Designing a minibinder against the BtuB plug domain

The target was the plug domain of BtuB, the outer-membrane vitamin B12 transporter of Escherichia coli. The site consisted mostly of loops, with some strand and helix, and mixed hydrophobic side chains with polar groups and exposed backbone.

Target sequence: PRSTVLAPTTVVTRQDIDRWQSTSVNDVLRRLPGVDITQNGGSGQLSSIFIRGTNASHVLVLIDGVRLNLAGVSGSADLSQFPIALVQRVEYIRGPRSAVYGSDAIGGVVNIITT

The 94-residue starting binder: SHLSREEAGKLAKEIRRELAKEFAKEGSKFSLKDIIKIVFKVLKKYGVKLGKVMVNLYKYLDSKGYYKRNGYSKKLLKDIRNVIVDTVYEEASQ

Modelled complex:
């Protein structure tokens, strides 16, 4: 069994990002298993991150471990303006253990680690 | 973060200077992405983790509906700088 510290289900490295020639954080997130990024209509146009194949809640986003809560959409983040050059890696936790982070993380947790 | 109040003051001055310099050069074409890059560079120089600053910045921008926009007014850039500076002083005030 694993320790009480959660291991990521998937890690996207700087090398992966460079190999893929990703130009945005959202491009990277779309490659994560089961992640879908949608554009919700309405005021303040937001991108939603969720897990396909469930009635899944939004994915919780962290930057250097700090929870990013945006008004109007819990766990959702529009990372289109976050510079991809600043990302050292993306740590993705999916599955039952992601719920340790709370009810807004039932779909999963994405932690953006900066360089 | 273990910045002293004096170090936080120097950091805040450097952020203000670098943002003002780049805004003067680019005018309203200066993007949020550029702001984030400049802030990150200065914070890293002082050994400050970006996370809390970025969270506070995103919360501010969300409250104003700006995070999906390109181009910023001089007033908006001043407000963004103040959010960053306030966060830095909060972290230093232990």
């Amino acid at each position: 069994p694993r320790s009480t510290v959660l291991a990521p289900t998937t890690v996207v490295t700087r090398q992966d990002i460079d190999r893929w020639q990703s130009t945005s954080v959202n491009d990277v997130l779309r490659r994560l298993p089961g992640v879908d990024i949608t554009q919700n209509g309405g005021s303040g146009q937001l991108s939603s991150i969720f897990i396909r194949g469930t009635n899944a809640s939004h994915v919780l986003v962290l930057i250097d471990g700090v929870r990013l809560n945006l008004a109007g959409v819990s766990g959702s983040a529009d990372l289109s303006q976050f510079p991809i050059a600043l990302v050292q890696r993306v740590e993705y936790i999916r599955g039952p253990r992601s719920a340790v982070y709370g009810s807004d993380a039932i779909g999963g947790v994405v932690n953006i680690i900066t360089t | 973060s273990h910045l002293s109040r004096e170090e936080a003051g120097k950091l805040a001055k450097e952020i203000r200077r670098e943002l003002a310099k780049e805004f003067a050069k680019e005018g309203s074409k200066f993007s949020l992405k550029d702001i984030i890059k400049i802030v990150f560079k200065v914070l890293k120089k002082y050994g400050v983790k970006l996370g809390k600053v970025m969270v506070n910045l995103y919360k501010y921008l969300d409250s104003k509906g700006y995070y999906k926009r390109n181009g910023y007014s001089k007033k908006l850039l001043k407000d963004i700088r103040n959010v960053i500076v306030d966060t830095v002083y909060e972290e230093a005030s232990q």

All structures and effects on binding described here came from computation, and none was measured.

The starting design was the first template, the best design so far, on which replacements were made. Its helix 2 lay across target Q81, P83, L86 and T115, while helix 3 covered target I63, V66, L68, L70 and F82. Residues below belong to the binder unless marked as the target's.

The first variant combined V48I, Y58I, K59R and S63E, and predicted binding was stronger. In helix 3, I58 kept the tyrosine's contact with target L68 using a smaller side chain. Whereas K59 had no lasting partner, R59 rested against target L70 and hydrogen-bonded to the backbone of target R67, L68 and N69, despite the nearby positive charge of target R67. Arginine's several donors suit an exposed backbone, although no replacement was isolated here. Positions 48 and 63 stayed off the target. This variant became the template.

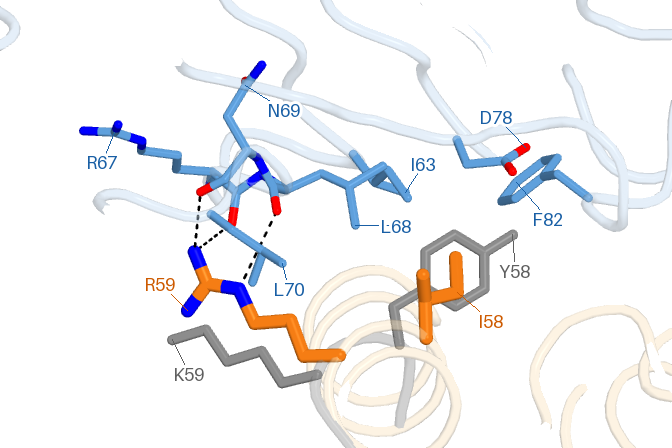
Y58I and K59R are shown near target R67, L68, N69 and L70, with old side chains gray, new ones orange and target residues blue. Here and below, any dashes link polar atoms that lie close in one sampled model; the text counts only contacts that most of the models share.

F40D, in helix 2, was predicted to be harmless, scoring about level with the template, which was kept. The phenylalanine had lain against target L86 and T115, which the aspartate only grazed. A new hydrogen bond from K44 to target T115 may have offset the loss.

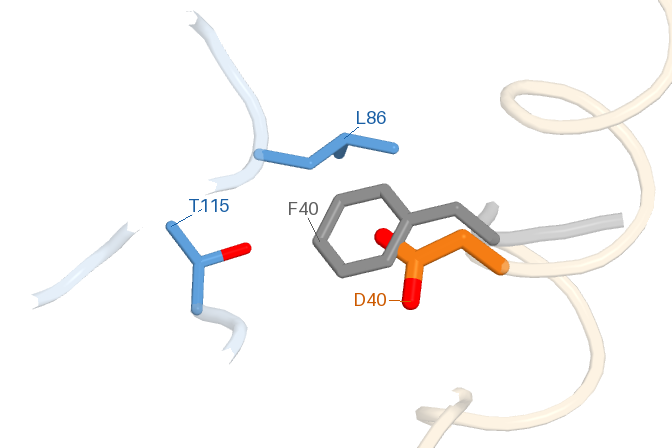
F40D is shown beside target L86 and T115.

Together, A8F, I58Y, Y67F and K68R scored below the template. Y58 reached target L70 and the backbone of target D78, but the loop after helix 3 lost polar contacts. F67 could not repeat the tyrosine's hydrogen bonds to the backbone of target D78 and Q81, and R68 dropped the lysine's salt bridge with target D78. Position 8 remained outside the interface.

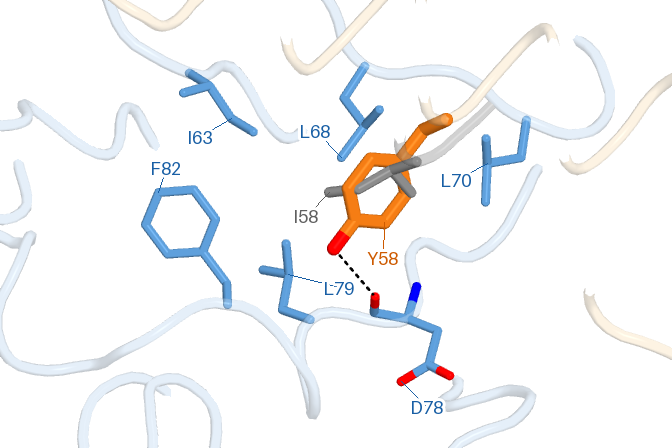
I58Y is shown among target L68, L70 and D78.

F40K alone was predicted to weaken binding greatly. Like the phenylalanine, the lysine touched target L86, and it hydrogen-bonded to target T115, so its own contacts explained little. Elsewhere, R59 and Y67 lost bonds to the target backbone. Since aspartate was tolerated, the likelier problem was added positive charge, perhaps because K37 and K44 already lined this helix face.

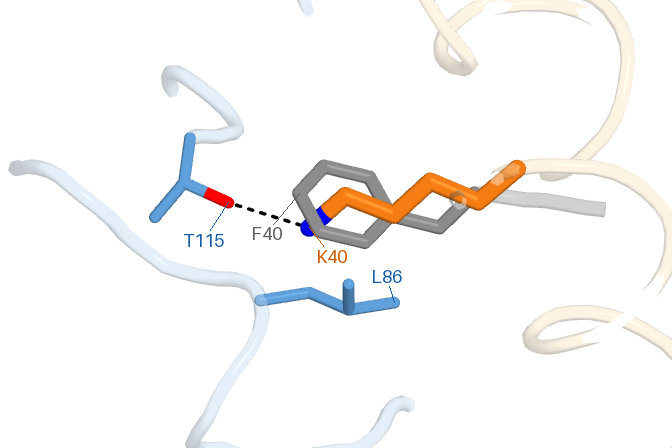
F40K appears with target L86 and T115.

When F40K was joined by I58F, Y67F and S73D, predicted binding was weaker than the template's. K40 bonded to target T115 but left target L86, and F58 added contact with target F82. F67 still lay against target D78 and Q81 without the tyrosine's hydrogen bonds, while position 73 had no partner before or after.

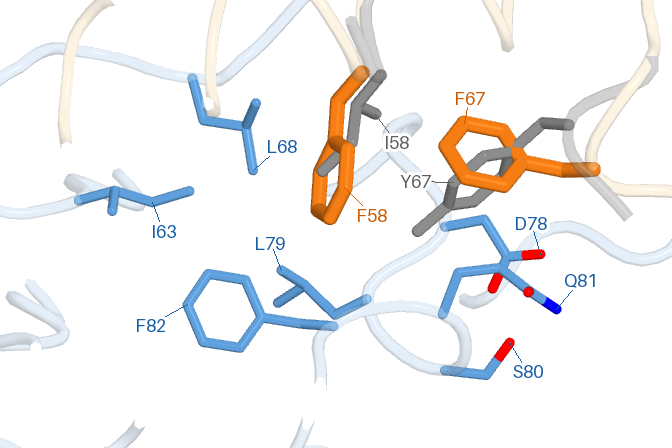
Y67F and I58F are shown near target L68, D78, Q81 and F82.

The variant carrying M54L, V55W, R59L and Y67H scored far below the template. M54 and V55 had fitted against a largely hydrophobic patch that included target I63, V66, L68 and F82. Tryptophan may have been too large to stand in for valine, but the binder could not be placed reliably, leaving its new contacts unknown.

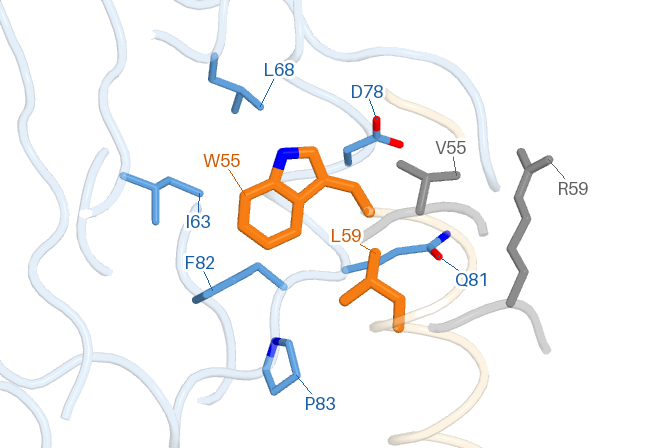
R59L and V55W are shown near target I63, L68 and F82, with the old binder laid onto the new pose.

Y67F by itself was predicted to be harmful. The new ring touched target L46 and D78, but without the hydroxyl it made no hydrogen bonds to the backbone of target D78 and Q81. R59 also lost backbone bonds, suggesting that the hydroxyl helped to seat this template.

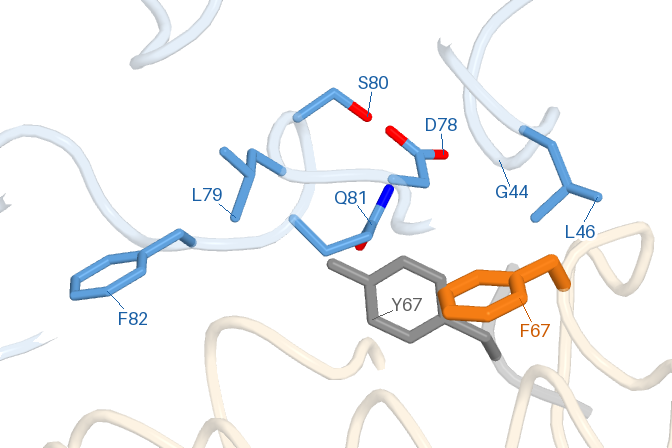
Y67F is shown with target L46, D78 and Q81.

With E63L, in helix 3, predicted binding was much weaker. Neither side chain held a contact with the target, so the cause was probably indirect. M54 came away from target I63 and F82, which suggests that exchanging a charge for a hydrophobic group altered how the helix sat.

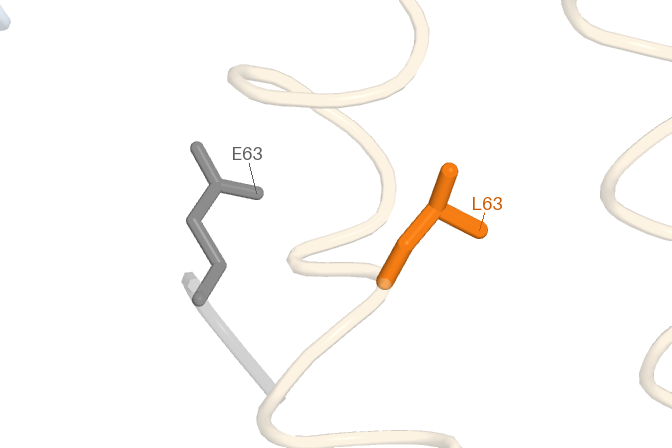
E63L is shown with the old binder laid onto the new pose and no target residue near enough to draw.

The combination K29T, F30E, F40D and K74R was superior by the score and became the template. Only position 40 touched the target, where aspartate retained target L86 but released target T115. K44 bonded to that threonine and K37 met target P83. Y67 lost its bonds to the target backbone, so they were evidently dispensable here. Because F40D alone had been neutral, the gain probably involved the other replacements, perhaps through the binder's reduced positive charge.

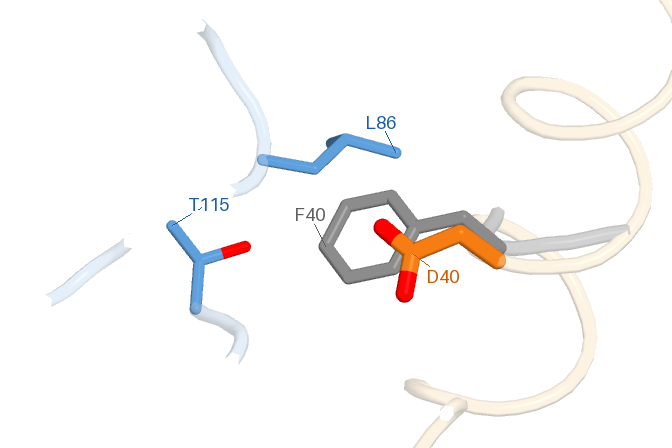
F40D is drawn next to target L86 and T115.

K33Q, I36M, R59L and Y67F were jointly predicted to weaken binding greatly. In helix 2, Q33 kept target P83 but lost target Q81, and M36 left target P83 to brush target L86. L59 leaned on target L68, though leucine offers no side-chain hydrogen bonds, and F67 gave up the tyrosine's contact with target L46.

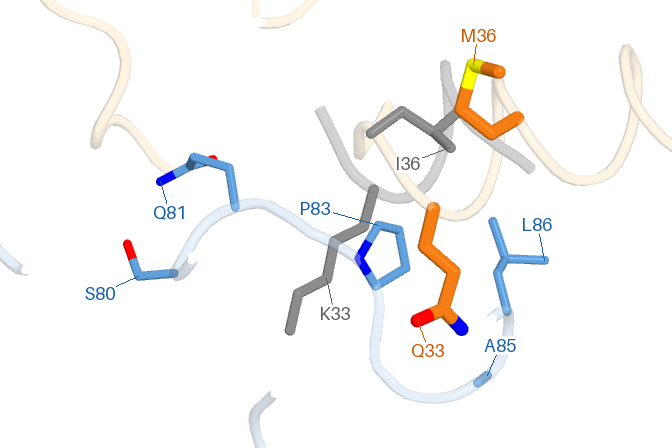
K33Q and I36M are shown near target Q81, P83 and L86.

A variant with D40K, K52L, Y67F and R69K was far inferior by the score. In the template, D40, K52 and Y67 had touched target L86, V66 and L46, respectively. No trustworthy arrangement emerged for the variant, although K40 and F67 had each been unfavorable alone in the previous template.

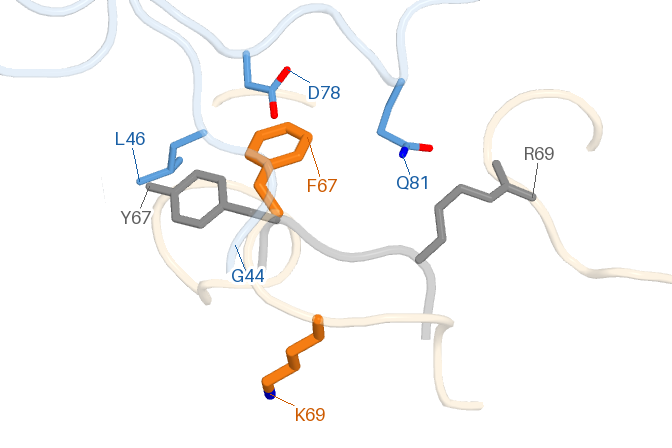
Y67F and R69K appear with target G44, L46, D78 and Q81.

G27L, in the loop before helix 2, was predicted to be slightly helpful and was carried into the template. Neither glycine nor leucine engaged the target, but Y72 gained a hydrogen bond to target Q81. Leucine may have stiffened the loop, though the contacts did not establish a cause.

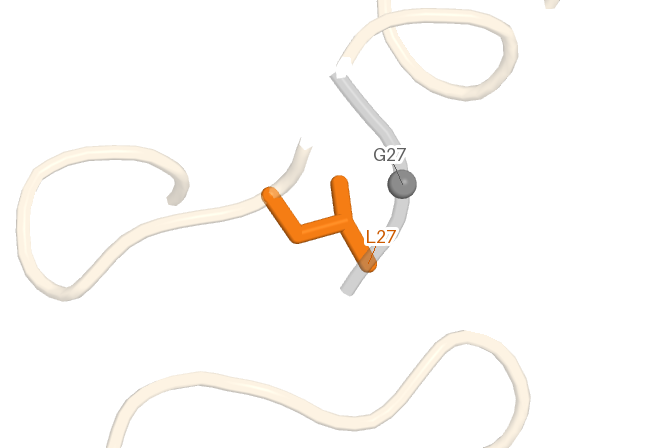
G27L is shown with the old binder superimposed on the new pose and no target residue within drawing range.

S1H, R59S, K68R and R69N left predicted binding about unchanged, and the template stood. The short S59 lost the arginine's bonds to the backbone of target R67 and L68. Positions 68 and 69 shed only glancing contacts, and position 1 had none. New contacts from D62 to target L70 and V73 may have compensated.

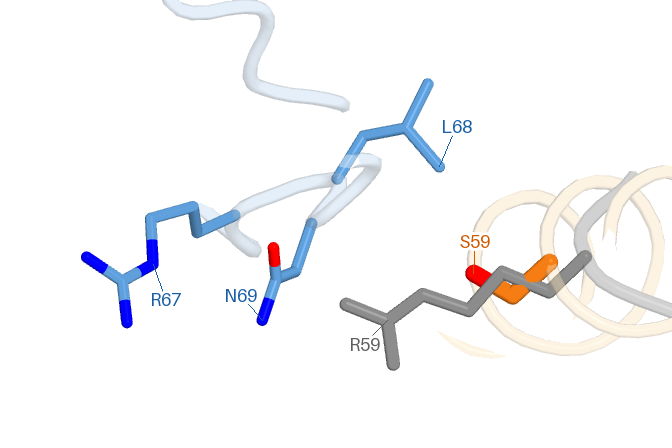
R59S is shown beside target R67, L68 and N69.

Predicted binding was far weaker with G51N, V55E, D62Y and R69H. The backbone of G51 had bonded to target D64, and V55 had nestled among target I63, V66, R67 and L68. Burying a glutamate there would plausibly be costly, but the new placement was too uncertain to confirm this.

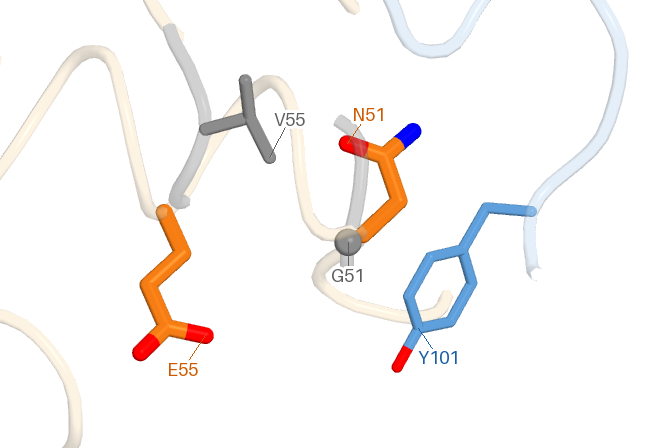
V55E and G51N are shown with target Y101, the old binder overlaid on the new pose.

The single replacement I58Y scored below the template. Isoleucine had touched target L68, and tyrosine reached target I63 and L70 as well. However, M54 and V55 both lost target I63, and R59 lost its bond to target L68. The larger ring apparently gained its contacts at its neighbors' expense.

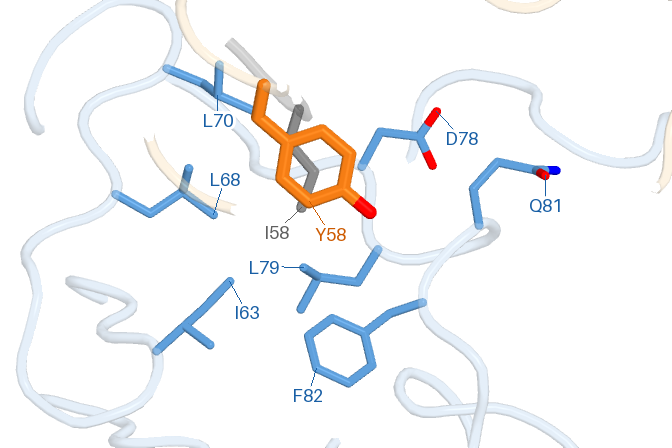
I58Y is drawn among target I63, L68 and L70.

K52V, M54W, L61N and K68Y were predicted to be very harmful as a group, and the model gave no dependable position for the binder. K52 had touched target V66, and M54 target I63 and F82. A rigid tryptophan may not have fitted where flexible methionine did, while replacing L61, which lay off the target, may have disturbed helix 3 itself.

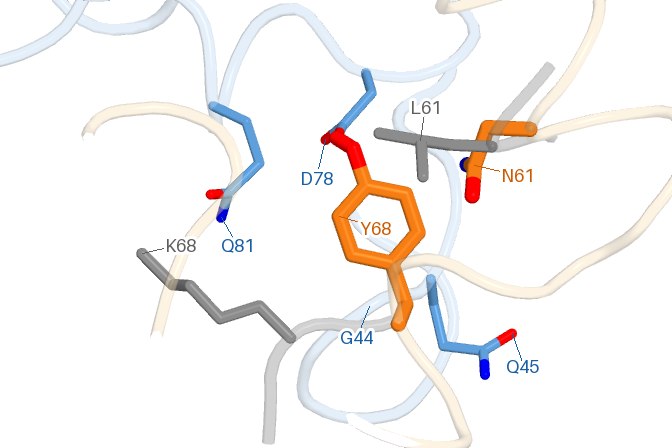
K68Y and L61N are shown with target G44, Q45, D78 and Q81.

The set K33L, D40W, K52W and R59I scored far below the template. It replaced side chains that had touched target Q81, P83, L86 and V66, along with the arginine bonded to the target backbone. All the newcomers were hydrophobic and the tryptophans bulky, but the complex was too uncertain to show which mattered.

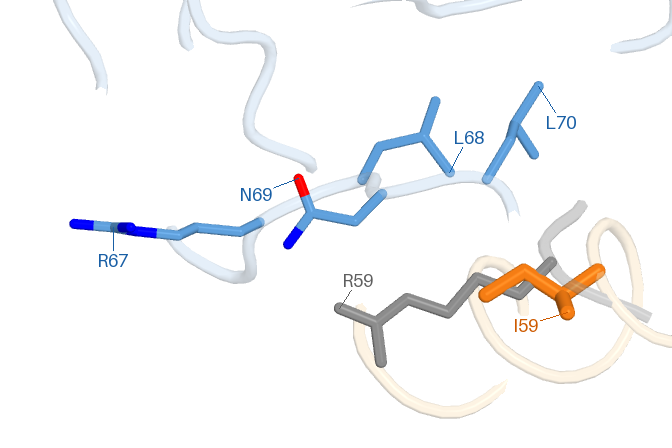
R59I appears beside target R67, L68, N69 and L70.

Making L32S, K33Y, I36N and D40M along helix 2 was predicted to weaken binding sharply. S32 and Y33 no longer held the target, where their predecessors had covered target Q81. N36 kept target P83 and bonded to the backbone of target Q81, and M40 kept target L86, but K44 let go of target T115. The new hydrogen bond seemingly could not repay these losses.

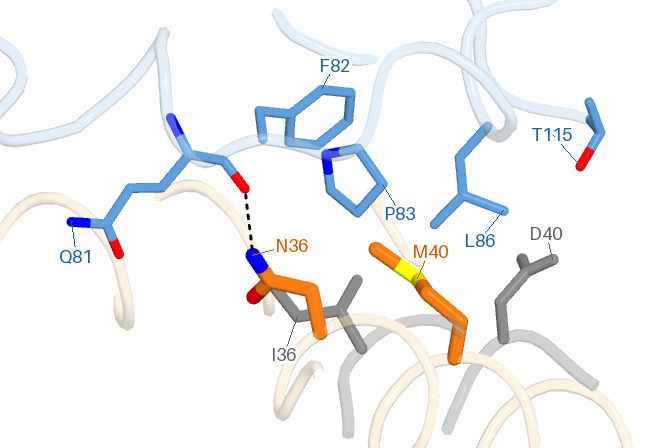
I36N and D40M are shown near target Q81, P83 and L86.

With D40K, L50F, G51S and E63L, predicted binding was much weaker, and no reliable binding geometry was found. At the start of helix 3, L50 had touched target T114 and G51 had bonded to target D64. Larger residues may have crowded this close approach, but K40 and L63 had each been damaging alone and could have accounted for the result.

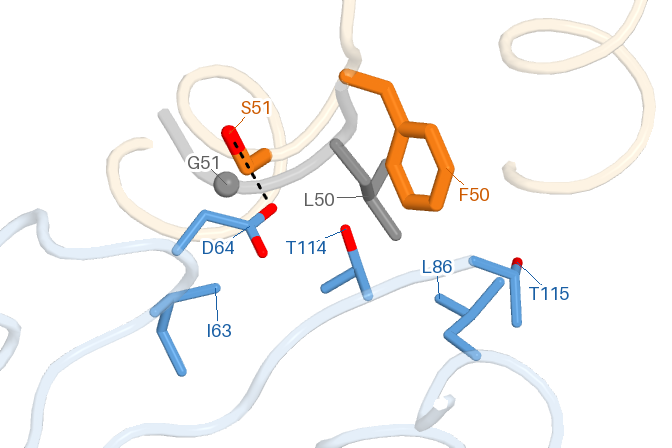
G51S and L50F are shown near target I63, D64 and T114.

The best design was the template that gained G27L, and its predicted binding was far stronger than that of the start. It carried G27L, K29T, F30E, F40D, V48I, Y58I, K59R, S63E and K74R, and its interface was modelled with confidence.

Final sequence: SHLSREEAGKLAKEIRRELAKEFAKELSTESLKDIIKIVDKVLKKYGIKLGKVMVNLIRYLDEKGYYKRNGYSRKLLKDIRNVIVDTVYEEASQ

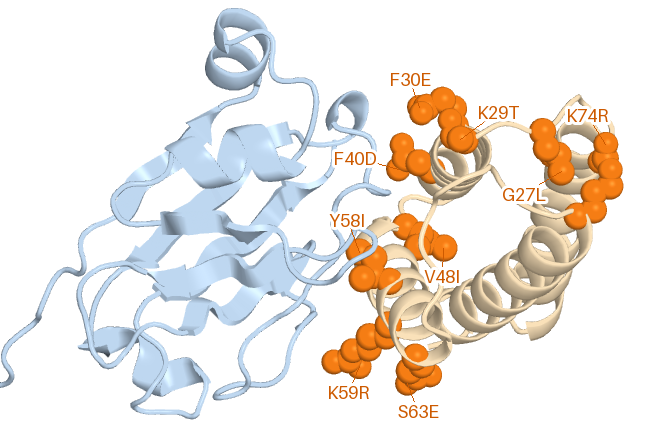
The final complex is shown with the target pale blue, the binder pale orange and side chains that differ from the start as orange spheres.

Against this target, the predictions favored moderately sized hydrophobic side chains on helix 3, with M54, V55 and I58 covering target I63, V66, L68 and F82. Of these, only position 58 was tested alone, and isoleucine was preferred to tyrosine. On helix 2, the best design kept L32, K33, I36 and K37, whose aliphatic parts suit packing over target Q81 and P83. Polar contacts surrounded these patches: K44 with target T115, K49 and the G51 backbone with target D64, Y72 with target Q81, and R59 with the backbone of target R67 and L68, although serine at 59 was tolerated in one combination.

The predictions accepted aspartate or phenylalanine at position 40 but disfavored lysine, and they preferred glutamate to leucine at 63 and tyrosine to phenylalanine at 67. On the weaker evidence of combined replacements, they also argued against tryptophan at 52, 54 or 55, a negative charge at 55, and a hydrophobic residue at 59.